# Design review of an antibody Fv against Bacteroidota shikimate kinase

Target, shikimate kinase from Bacteroidota: MRIYLVGFMGCGKSFSGRNLSRKLGFGFSDLDVLFENRYRVNIQEFFRKYGEATFRVVEQQILYETESFHKVVISTGGGTPCYADNMDWMNQHGISIYLKMSPSSLYHRLSHSRKPRPLIKDYEPEALRQFIRERLAIREPYYNKASLIVPGENLNLNQLTETLTGIIEPSTFPE

Starting Fv, with VH and VL each numbered sequentially: VH: QVQLQESGPGLVKPSETLSLTCSISGVSIRPVIYSWIRQSPGKGLEWIGYISYFGSTEYNPSLKSRLTISVDTSKNQFSLKITSVTAADTAVYYCASLYIINLEQEEYWGQGTPVTVSS VL: EIVLTQSPATLSVSPGGRASLSCRASQSIEDNLSWYQQKPGQAPRLVIYGATYLATDISPRFSGSRSGTDFNLTISRMQSGDFAVYFCQQNYGLPFTFGQGTKLEIK

Modelled complex:
Amino acid sequence: MRIYLVGFMGCGKSFSGRNLSRKLGFGFSDLDVLFENRYRVNIQEFFRKYGEATFRVVEQQILYETESFHKVVISTGGGTPCYADNMDWMNQHGISIYLKMSPSSLYHRLSHSRKPRPLIKDYEPEALRQFIRERLAIREPYYNKASLIVPGENLNLNQLTETLTGIIEPSTFPE
Amino acid sequence: QVQLQESGPGLVKPSETLSLTCSISGVSIRPVIYSWIRQSPGKGLEWIGYISYFGSTEYNPSLKSRLTISVDTSKNQFSLKITSVTAADTAVYYCASLYIINLEQEEYWGQGTPVTVSS
Amino acid sequence: EIVLTQSPATLSVSPGGRASLSCRASQSIEDNLSWYQQKPGQAPRLVIYGATYLATDISPRFSGSRSGTDFNLTISRMQSGDFAVYFCQQNYGLPFTFGQGTKLEIK
């Protein structure tokens, strides 16, 4: 069983993903880390050198390789669900969960984040707010294809774990 | 030595389907992207579309409704179909493959095959 | 779609000379521009990618540069094999587009 976390940058996919994996007794993987380990380069540098179209094709390859993973929570990039049929693929090969957050909540998290993100580097505060609104409006139709949609601001891990336990066969979980 | 070779009919009647195949030899690794490009005297170089080795496609919107690109990884081949062709589809058609090897972009093109749309 | 405008249409350079070809994008494309060389009867050949990166087996006499939406291809110490048509191509946004070409001919 694979669980794919989707959502806008800053929605807490890695933090929530690690916590969810602990509650389920699953492993945790981050698609961005898998990518950067494979190519020995950060994603910002890859975009600059090869372009976004090439990045999305290679990212899809890394996504599809996760099919061999078992009992794992996988954090995806913010744009991963929006390329090709990646959302449909994730729904066919596991359970996808959209960590939904308001633009206001995303702004507050991104403005206080130390994680480098090439798309928003050097934005002024109002430019960042506008970027979030516009980009989320384009991307959210893809995120809404997720198997489950849960609030990222006040994620109830106990309730999410109970919901997932009802979907996943009991023999998958440790006693 | 990576080699690409286009093949298919050089003459196609209007309203029929243009169908080309590109065969790749001389390499053991898979490309990132398999592409089709065409070149005409009046319009220059035009990107047609690409397919990833997993089958994900991106098409030029000007051709999208008539266009199919597919890949057969077992034969190391990829194909192009354009339906309902007109004289405007007369061009030299190129296939190309893109690789990233040791963090360098490598790109190989076929020699090109002329296709004429005429009754 | 993103329009690439090349200038000049034709450039005459003496052997051993230096050529500079221009490509201007209709909007920001960051560094996502490639340069191709095409000799008569041949397919295009990649020379520069990512605005400044030299393609495999291309002489370091070729170099690329960017200033905003303006891109240049420079060829030092022109040799007989460098006289060809050069195209720029952007891979920033779909559909990918090419410039109309610059013919580099012997003076």
């Amino acid at each position: 069983m694979r669980i794919y976390l989707v959502g806008f940058m800053g929605c807490g996919k890695s933090f929530s993903g690690r916590n969810l994996s602990r509650k389920l007794g699953f492993g945790f993987s981050d698609l961005d880390v898998l990518f950067e380990n494979r190519y020995r380069v950060n994603i910002q540098e890859f975009f600059r050198k090869y372009g976004e179209a090439t990045f999305r094709v290679v990212e899809q390859q890394i996504l599809y390789e996760t099919e061999s993973f078992h009992k794992v929570v996988i954090s995806t990039g913010g744009g991963t669900p929006c390329y090709a049929d990646n959302m449909d693929w994730m729904n066919q090969h596991g359970i996808s969960i959209y960590l939904k957050m308001s633009p206001s909540s995303l702004y507050h998290r991104l403005s206080h984040s130390r994680k480098p993100r090439p798309l928003i580097k050097d934005y002024e505060p109002e430019a960042l707010r506008q970027f979030i609104r516009e980009r989320l409006a384009i991307r959210e139709p893809y995120y809404n294809k997720a198997s489950l949609i849960v609030p990222g601001e006040n994620l109830n891990l106990n309730q999410l774990t109970e919901t997932l336990t009802g979907i996943i066969e009991p023999s998958t979980f440790p006693e | 030595q990576v080699q690409l070779q286009e093949s298919g009919p050089g003459l196609v009647k209007p309203s029929e389907t243009l169908s080309l195949t590109c065969s790749i030899s001389g390499v053991s690794i898979r490309p990132v992207i398999y592409s089709w490009i065409r070149q005409s005297p009046g319009k220059g170089l035009e990107w047609i579309g690409y397919i990833s080795y997993f089958g994900s496609t991106e098409y030029n919107p000007s051709l999208k409704s008539r266009l199919t690109i597919s890949v057969d990884t077992s034969k190391n081949q990829f194909s192009l179909k354009i339906t309902s062709v007109t004289a405007a589809d007369t061009a030299v058609y190129y296939c190309a493959s893109l690789y990233i090897i040791n963090l360098e972009q490598e790109e190989y093109w076929g020699q090109g095959t002329p296709v004429t749309v005429s009754s | 779609e993103i329009v690439l405008t090349q200038s000049p249409a034709t450039l005459s350079v003496s052997p051993g000379g230096r050529a500079s070809l221009s490509c201007r994008a209709s909007q920001s494309i960051e560094d996502n521009l490639s340069w191709y060389q095409q000799k008569p009867g041949q397919a295009p050949r990649l020379v520069i990618y990512g605005a400044t990166y030299l393609a495999t087996d291309i002489s370091p006499r070729f170099s690329g540069s960017r200033s905003g939406t303006d891109f240049n291809l420079t060829i030092s110490r022109m040799q007989s094999g460098d006289f060809a048509v050069y195209f720029c191509q952007q891979n920033y946004g779909l559909p990918f587009t090419f410039g109309q070409g610059t013919k580099l001919e012997i003076k």

All structures and outcomes here were computed, and no affinity was measured.

1. Changing VH tyrosine 53 to arginine and VH glutamate 106 to lysine had a favorable predicted effect on binding. In CDR-H2, Arg53 hydrogen-bonded to target Gln61, against which the tyrosine had only packed. VH position 106 had no steady target contact with either residue. The new bond may have helped, but the pose also shifted and neither change was tested alone. Both were carried forward.

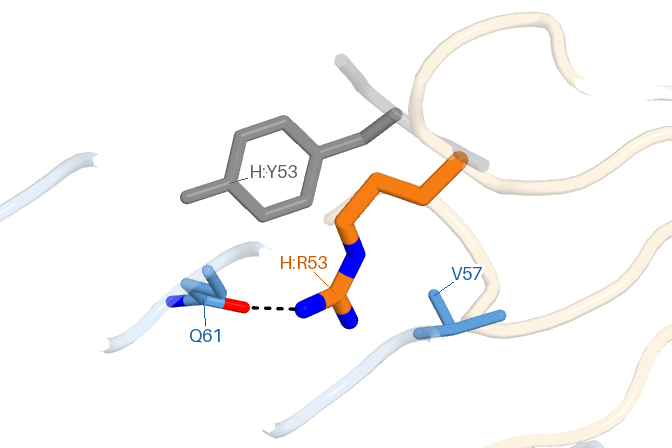
VH tyrosine 53 (gray) to arginine (orange), with target Val57 and Gln61 (blue). In every panel, a dashed line is a polar contact in that particular model; a bond that most other predictions lack is treated as absent in the text.

2. As a result of changing VH serine 52 to arginine and VH glutamate 104 to aspartate, predicted affinity fell sharply, and the pair was dropped. Ser52 in CDR-H2 had rested against target Val57, while Glu104 in CDR-H3 had only grazed target Tyr50. The mutant had no reliable pose, so crowding by the much longer arginine remained a conjecture.

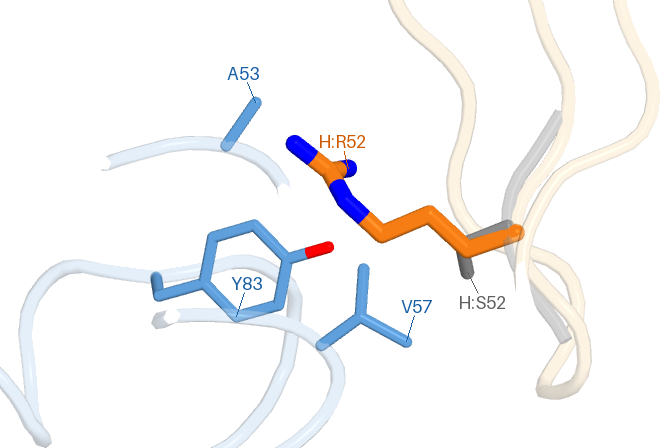
VH serine 52 to arginine, overlaid on the earlier pose, with target Ala53, Val57 and Tyr83.

3. VH leucine 103 to glutamate was predicted to bind worse than the best design so far and was not kept. In CDR-H3, Leu103 had packed against target Tyr39, its backbone hydrogen-bonding to target Lys49 and Tyr50. In a shifted pose, glutamate instead lay against target Arg40 and bonded to it backbone to backbone, apparently a poor exchange for the hydrophobic contact and original bonds.

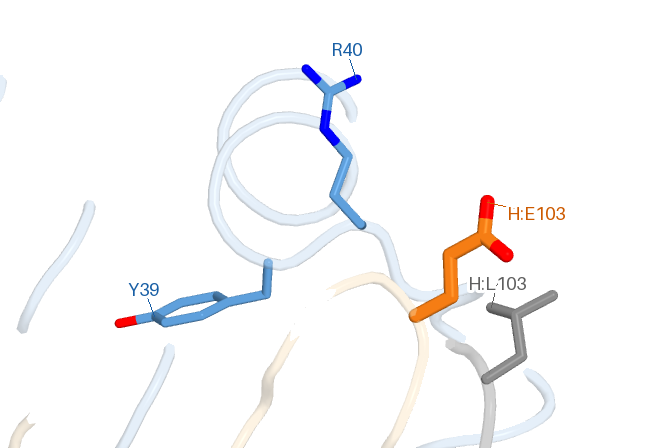
VH leucine 103 to glutamate, overlaid in the new pose, with target Tyr39 and Arg40.

4. In this binder, VH phenylalanine 54 to leucine with VH serine 56 to proline greatly reduced predicted binding, and neither was retained. Phe54 had covered target Gln60, Gln61 and Tyr64, while Ser56 had brushed target Tyr83 and Ala84. No trustworthy pose emerged. Losing the broad ring or constraining CDR-H2 with proline could each have been responsible.

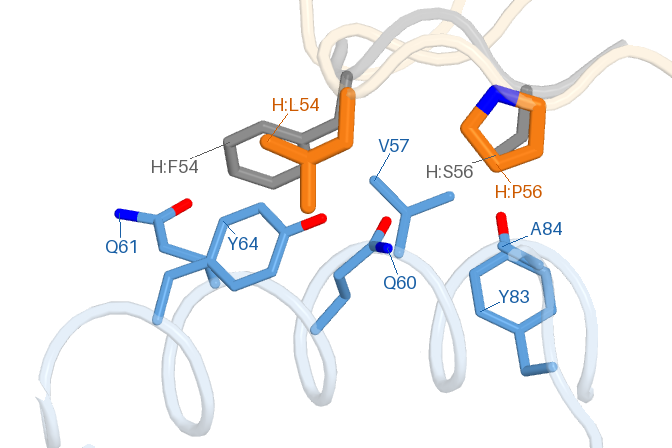
VH phenylalanine 54 to leucine and serine 56 to proline, overlaid on the earlier pose, with target Gln60, Gln61, Tyr64 and Ala84.

5. Once VH serine 56 to asparagine and VL threonine 52 to serine were introduced, the Fv became a tighter binder in the prediction. Asn56 hydrogen-bonded to target Gln60 and packed against target Ala84, and VH Arg53 gained contact with target Val57. VL position 52 had no steady target contact, so the amide's longer reach was the likelier cause, though it was not isolated. Both changes were kept.

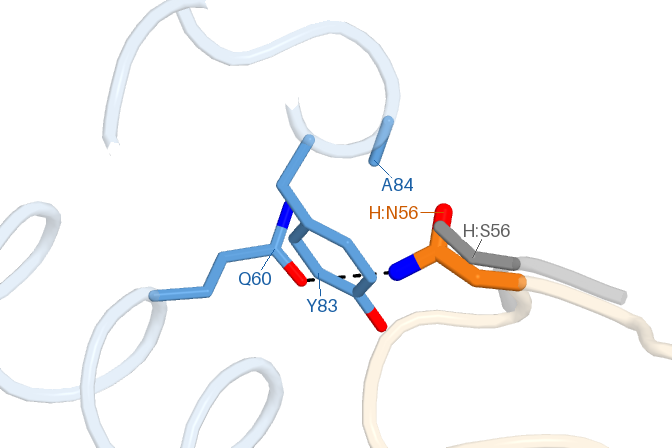
VH serine 56 to asparagine, with target Gln60, Tyr83 and Ala84.

6. VH leucine 103 to glutamate, repeated on the updated design, was strongly unfavorable for predicted binding and was dropped. Glutamate formed a salt bridge with target Arg40, but the leucine's contacts vanished, and in the shifted pose VH Ile33 and Tyr50 left target Ala53. The charge pair apparently could not repay the lost packing.

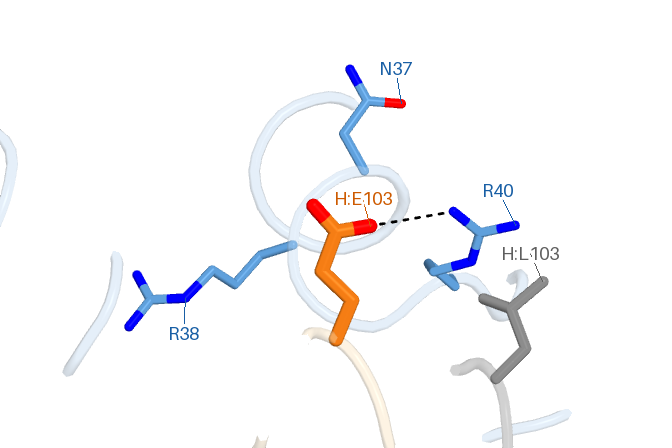
VH leucine 103 to glutamate, overlaid in the new pose, with target Asn37, Arg38 and Arg40.

7. With VH arginine 53 changed to phenylalanine and VL asparagine 32 to arginine, expected affinity decreased steeply. The mutant could not be placed reliably and was discarded. Phenylalanine could not supply the arginine's hydrogen bond to target Gln61. In CDR-L1, Asn32 had bonded to the backbone of target Phe47 and Arg48, where a long cationic side chain might have been crowded or repelled.

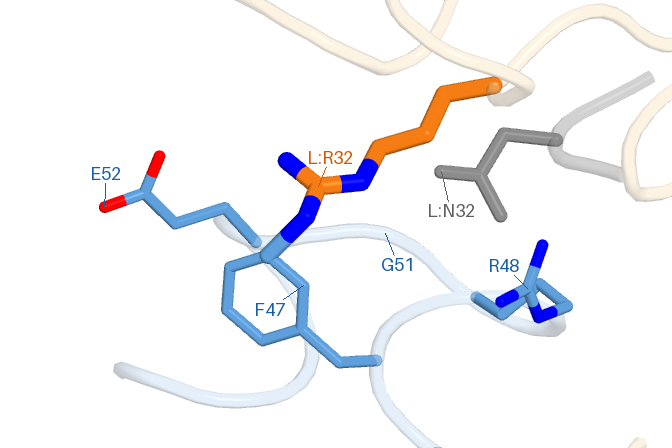
VL asparagine 32 to arginine, with target Phe47, Arg48, Gly51 and Glu52.

8. VH tyrosine 50 to histidine with VH glutamine 105 to alanine was computed to be far worse than the best design so far, which stood. VH Tyr50 had packed against target Ala53, whereas histidine only skimmed target Val57. Ala105 kept the glutamine's contact with target Tyr50 and added target Phe46 and backbone hydrogen bonds. However, the pose moved, and the loss of VH Val32 and Ser52 packing against target Val57 may have helped outweigh those gains.

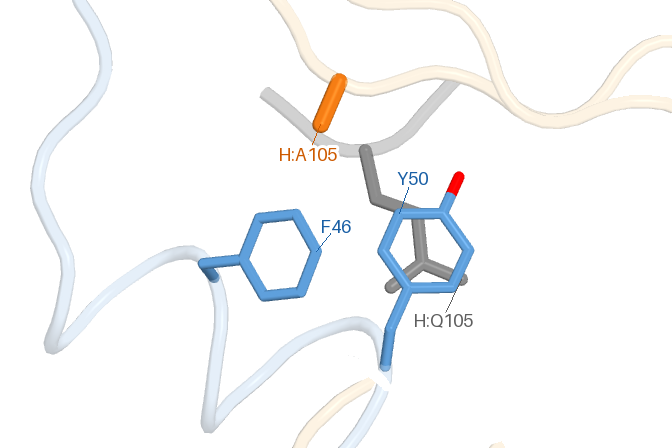
VH glutamine 105 to alanine, overlaid in the new pose, with target Phe46 and Tyr50.

9. In this Fv, VH serine 52 to threonine did not appreciably alter predicted binding, so serine stayed. Both residues packed against target Val57, suggesting room for an extra methyl group. Elsewhere, VH Val32 lost target Val58 and VL Asp31 lost target Arg48, with no evident net cost.

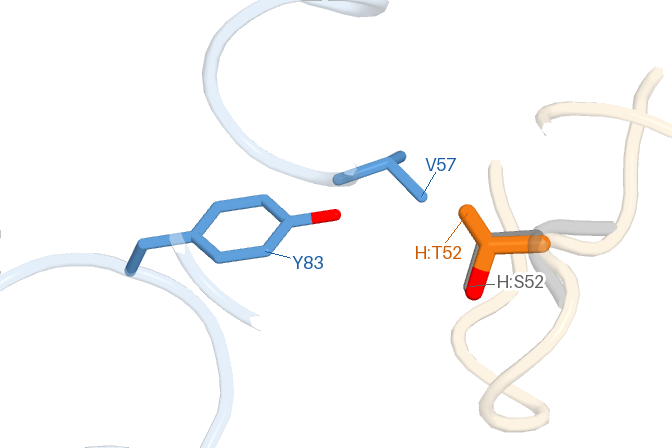
VH serine 52 to threonine, with target Val57 and Tyr83.

10. Once VH phenylalanine 54 to asparagine and VH leucine 103 to tryptophan were introduced, the Fv was predicted to be a much weaker binder. It had no dependable pose and was set aside. One change removed the ring lying against target Tyr64, and the other added bulk where leucine had met target Tyr39. Either could have spoiled the fit.

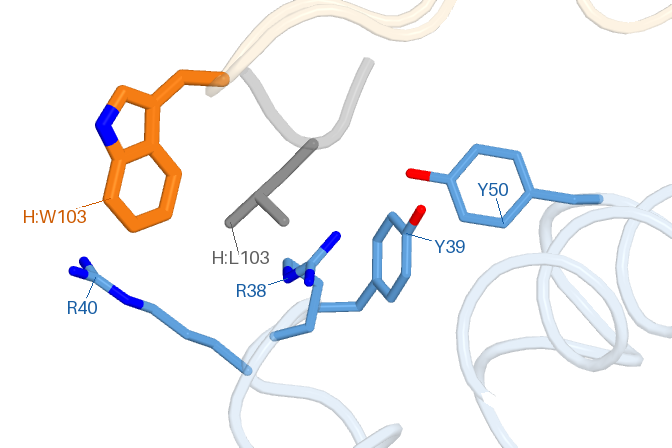
VH leucine 103 to tryptophan, overlaid on the earlier pose, with target Tyr39, Arg40 and Tyr50.

11. Changing VH isoleucine 33 to histidine and VH tyrosine 50 to asparagine had a very unfavorable effect on modelled binding, and neither was kept. The original residues, in CDR-H1 and CDR-H2, had both pressed against target Ala53. More polar replacements probably suited its methyl group poorly, although no credible pose was available to show this.

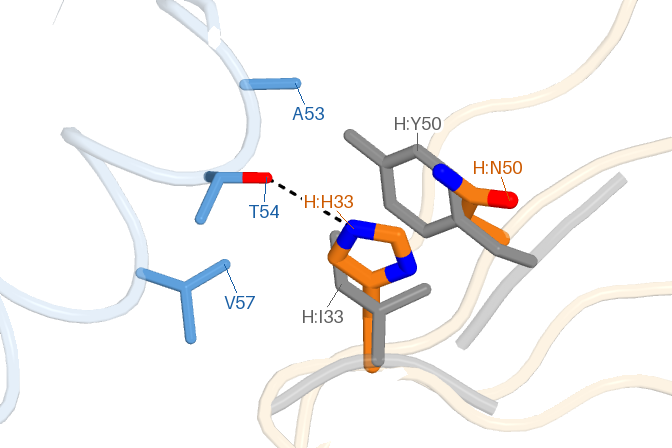
VH isoleucine 33 to histidine and tyrosine 50 to asparagine, with target Ala53, Thr54 and Val57.

12. As a result of VH tyrosine 50 to tryptophan and VL tyrosine 53 to isoleucine, predicted affinity decreased, and both tyrosines stayed. Tryptophan extended the contact from target Ala53 to Thr54 and Val57 as the pose shifted. In CDR-L2, Tyr53 had lain along target Lys49, whereas isoleucine scarcely reached target Arg48. That loss or the shift may have outweighed the larger ring's coverage.

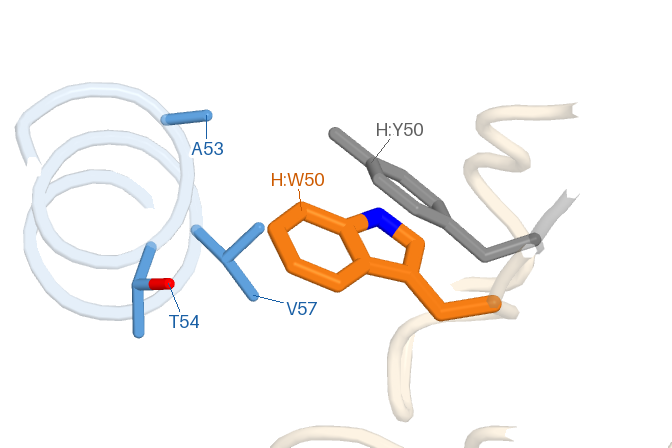
VH tyrosine 50 to tryptophan, with target Ala53, Thr54 and Val57.

13. VH serine 52 to arginine with VH asparagine 56 to arginine came out far worse in predicted binding than the best design so far, and was rejected. The original residues had packed against target Val57 and bonded to target Gln60, respectively. The mutant's pose was uncertain, but two more arginines near VH Arg53 plausibly overloaded the loop with bulk and charge.

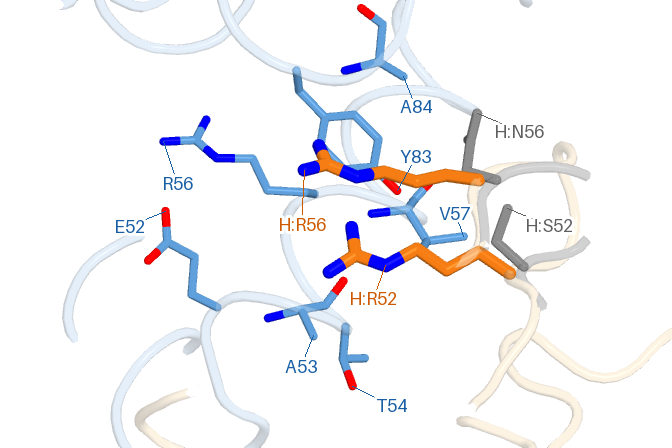
VH serine 52 and asparagine 56 to arginine, overlaid on the earlier pose, with target Arg56, Val57, Tyr83 and Ala84.

14. In this binder, VL asparagine 91 to serine greatly reduced expected binding and was not adopted. Asn91 in CDR-L3 had hydrogen-bonded to the backbone of target Tyr50, while serine made only glancing contact with target Gly51. VL Tyr49 also lost its packing against target Tyr50. This single change showed that the position mattered, probably because serine was too short to keep the bond.

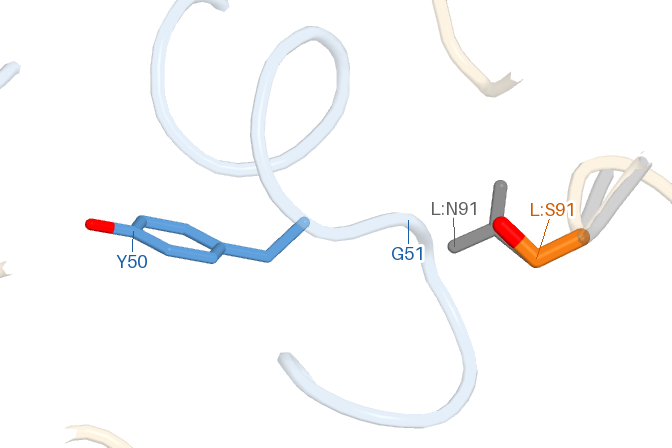
VL asparagine 91 to serine, with target Tyr50 and Gly51.

15. After VH phenylalanine 54 to proline and VL tyrosine 53 to glutamine were introduced, the Fv became a far weaker predicted binder, and the pair was dropped. No convincing pose was found. Aromatic rings had been removed from two separate patches, around target Tyr64 and Lys49, and proline may also have distorted CDR-H2.

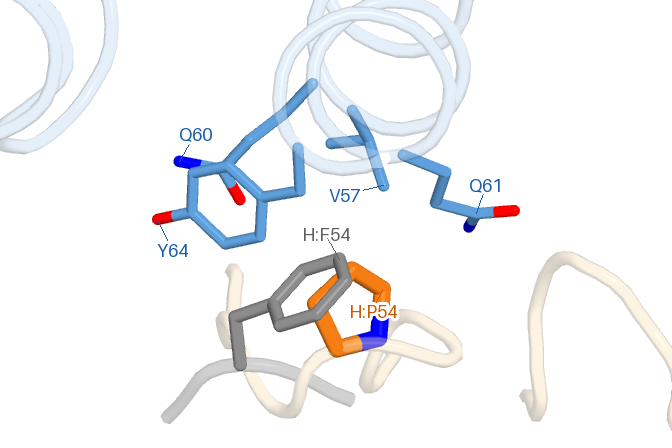
VH phenylalanine 54 to proline, with target Val57, Gln60, Gln61 and Tyr64.

16. VH glutamate 107 to valine was favorable for predicted binding and was carried forward. Neither residue at this CDR-H3 position made steady contact with the target, and VH Val32 lost its packing against target Val58. The contacts did not explain the gain.

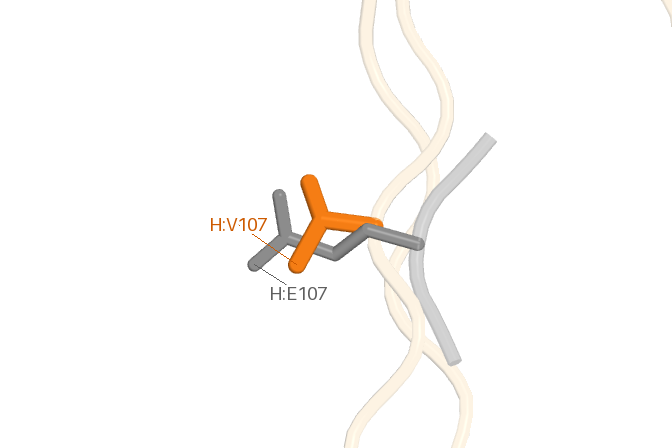
VH glutamate 107 to valine, with no target residue close enough to draw.

17. As a result of VH serine 52 to asparagine and VH phenylalanine 54 to asparagine, computed affinity dropped sharply, and neither was kept. Asn52 added a hydrogen bond to target Tyr83, and Asn54 bonded to target Gln60 and the Val57 backbone. Yet Asn54 lacked the ring's packing against target Val57 and Gln61, and VH Ile33 and Arg53 lost packing too. Polar groups must shed water to bond, so the new bonds probably repaid little of that loss.

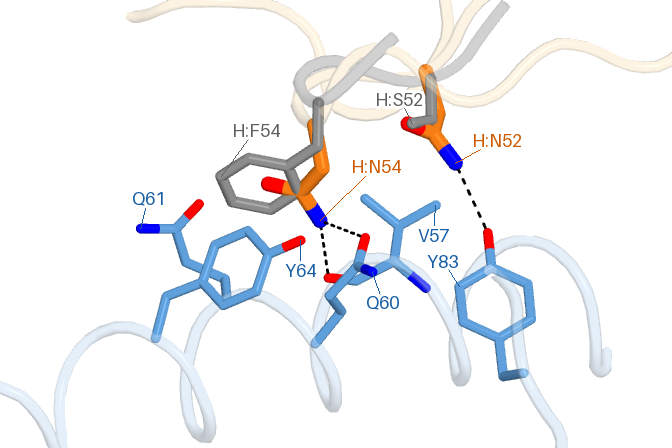
VH serine 52 and phenylalanine 54 to asparagine, with target Val57, Gln60, Tyr64 and Tyr83.

Mutant 16 was the best overall, with a confidently modelled interface and far better predicted binding than the start. It carried VH tyrosine 53 to arginine, serine 56 to asparagine, glutamate 106 to lysine and glutamate 107 to valine, plus VL threonine 52 to serine.

Final design: VH: QVQLQESGPGLVKPSETLSLTCSISGVSIRPVIYSWIRQSPGKGLEWIGYISRFGNTEYNPSLKSRLTISVDTSKNQFSLKITSVTAADTAVYYCASLYIINLEQKVYWGQGTPVTVSS VL: EIVLTQSPATLSVSPGGRASLSCRASQSIEDNLSWYQQKPGQAPRLVIYGASYLATDISPRFSGSRSGTDFNLTISRMQSGDFAVYFCQQNYGLPFTFGQGTKLEIK

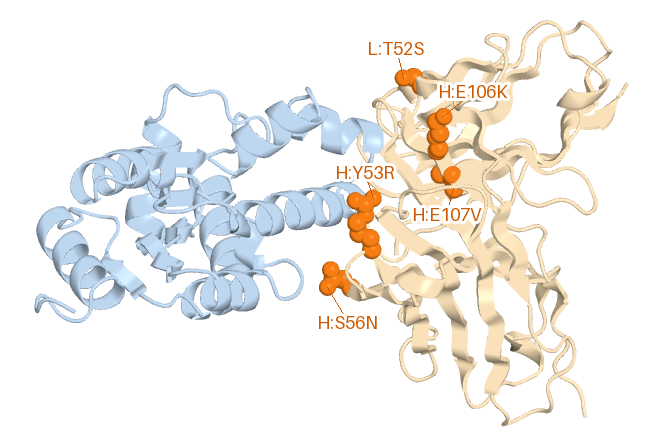
The final complex, with the target pale blue, the binder pale orange and the changed side chains as orange spheres.

The predictions favored close packing along the target helix from Ala53 to Tyr64. That meant an aromatic ring at VH 54, hydrophobic VH Ile33 and Tyr50 over target Ala53, and a small serine or threonine at VH 52 beside target Val57. They also favored an amide at VH 56 reaching target Gln60, and arginine at VH 53, whose contact in the final model was with target Val57. Most of these preferences came from paired changes and remained inferences.

Around target Phe47 to Tyr50, the predictions favored asparagines at VL 91 and, less certainly, VL 32 bonding to the target backbone, with VL Tyr49 and Tyr53 packed alongside and VH Leu103 against target Tyr39. Away from direct contact, valine was preferred to glutamate at VH 107. The predictions went against glutamate at VH 103, serine at VL 91, and pairs that put arginine at VH 52 or replaced VH Tyr50 or Phe54, even when new contacts appeared.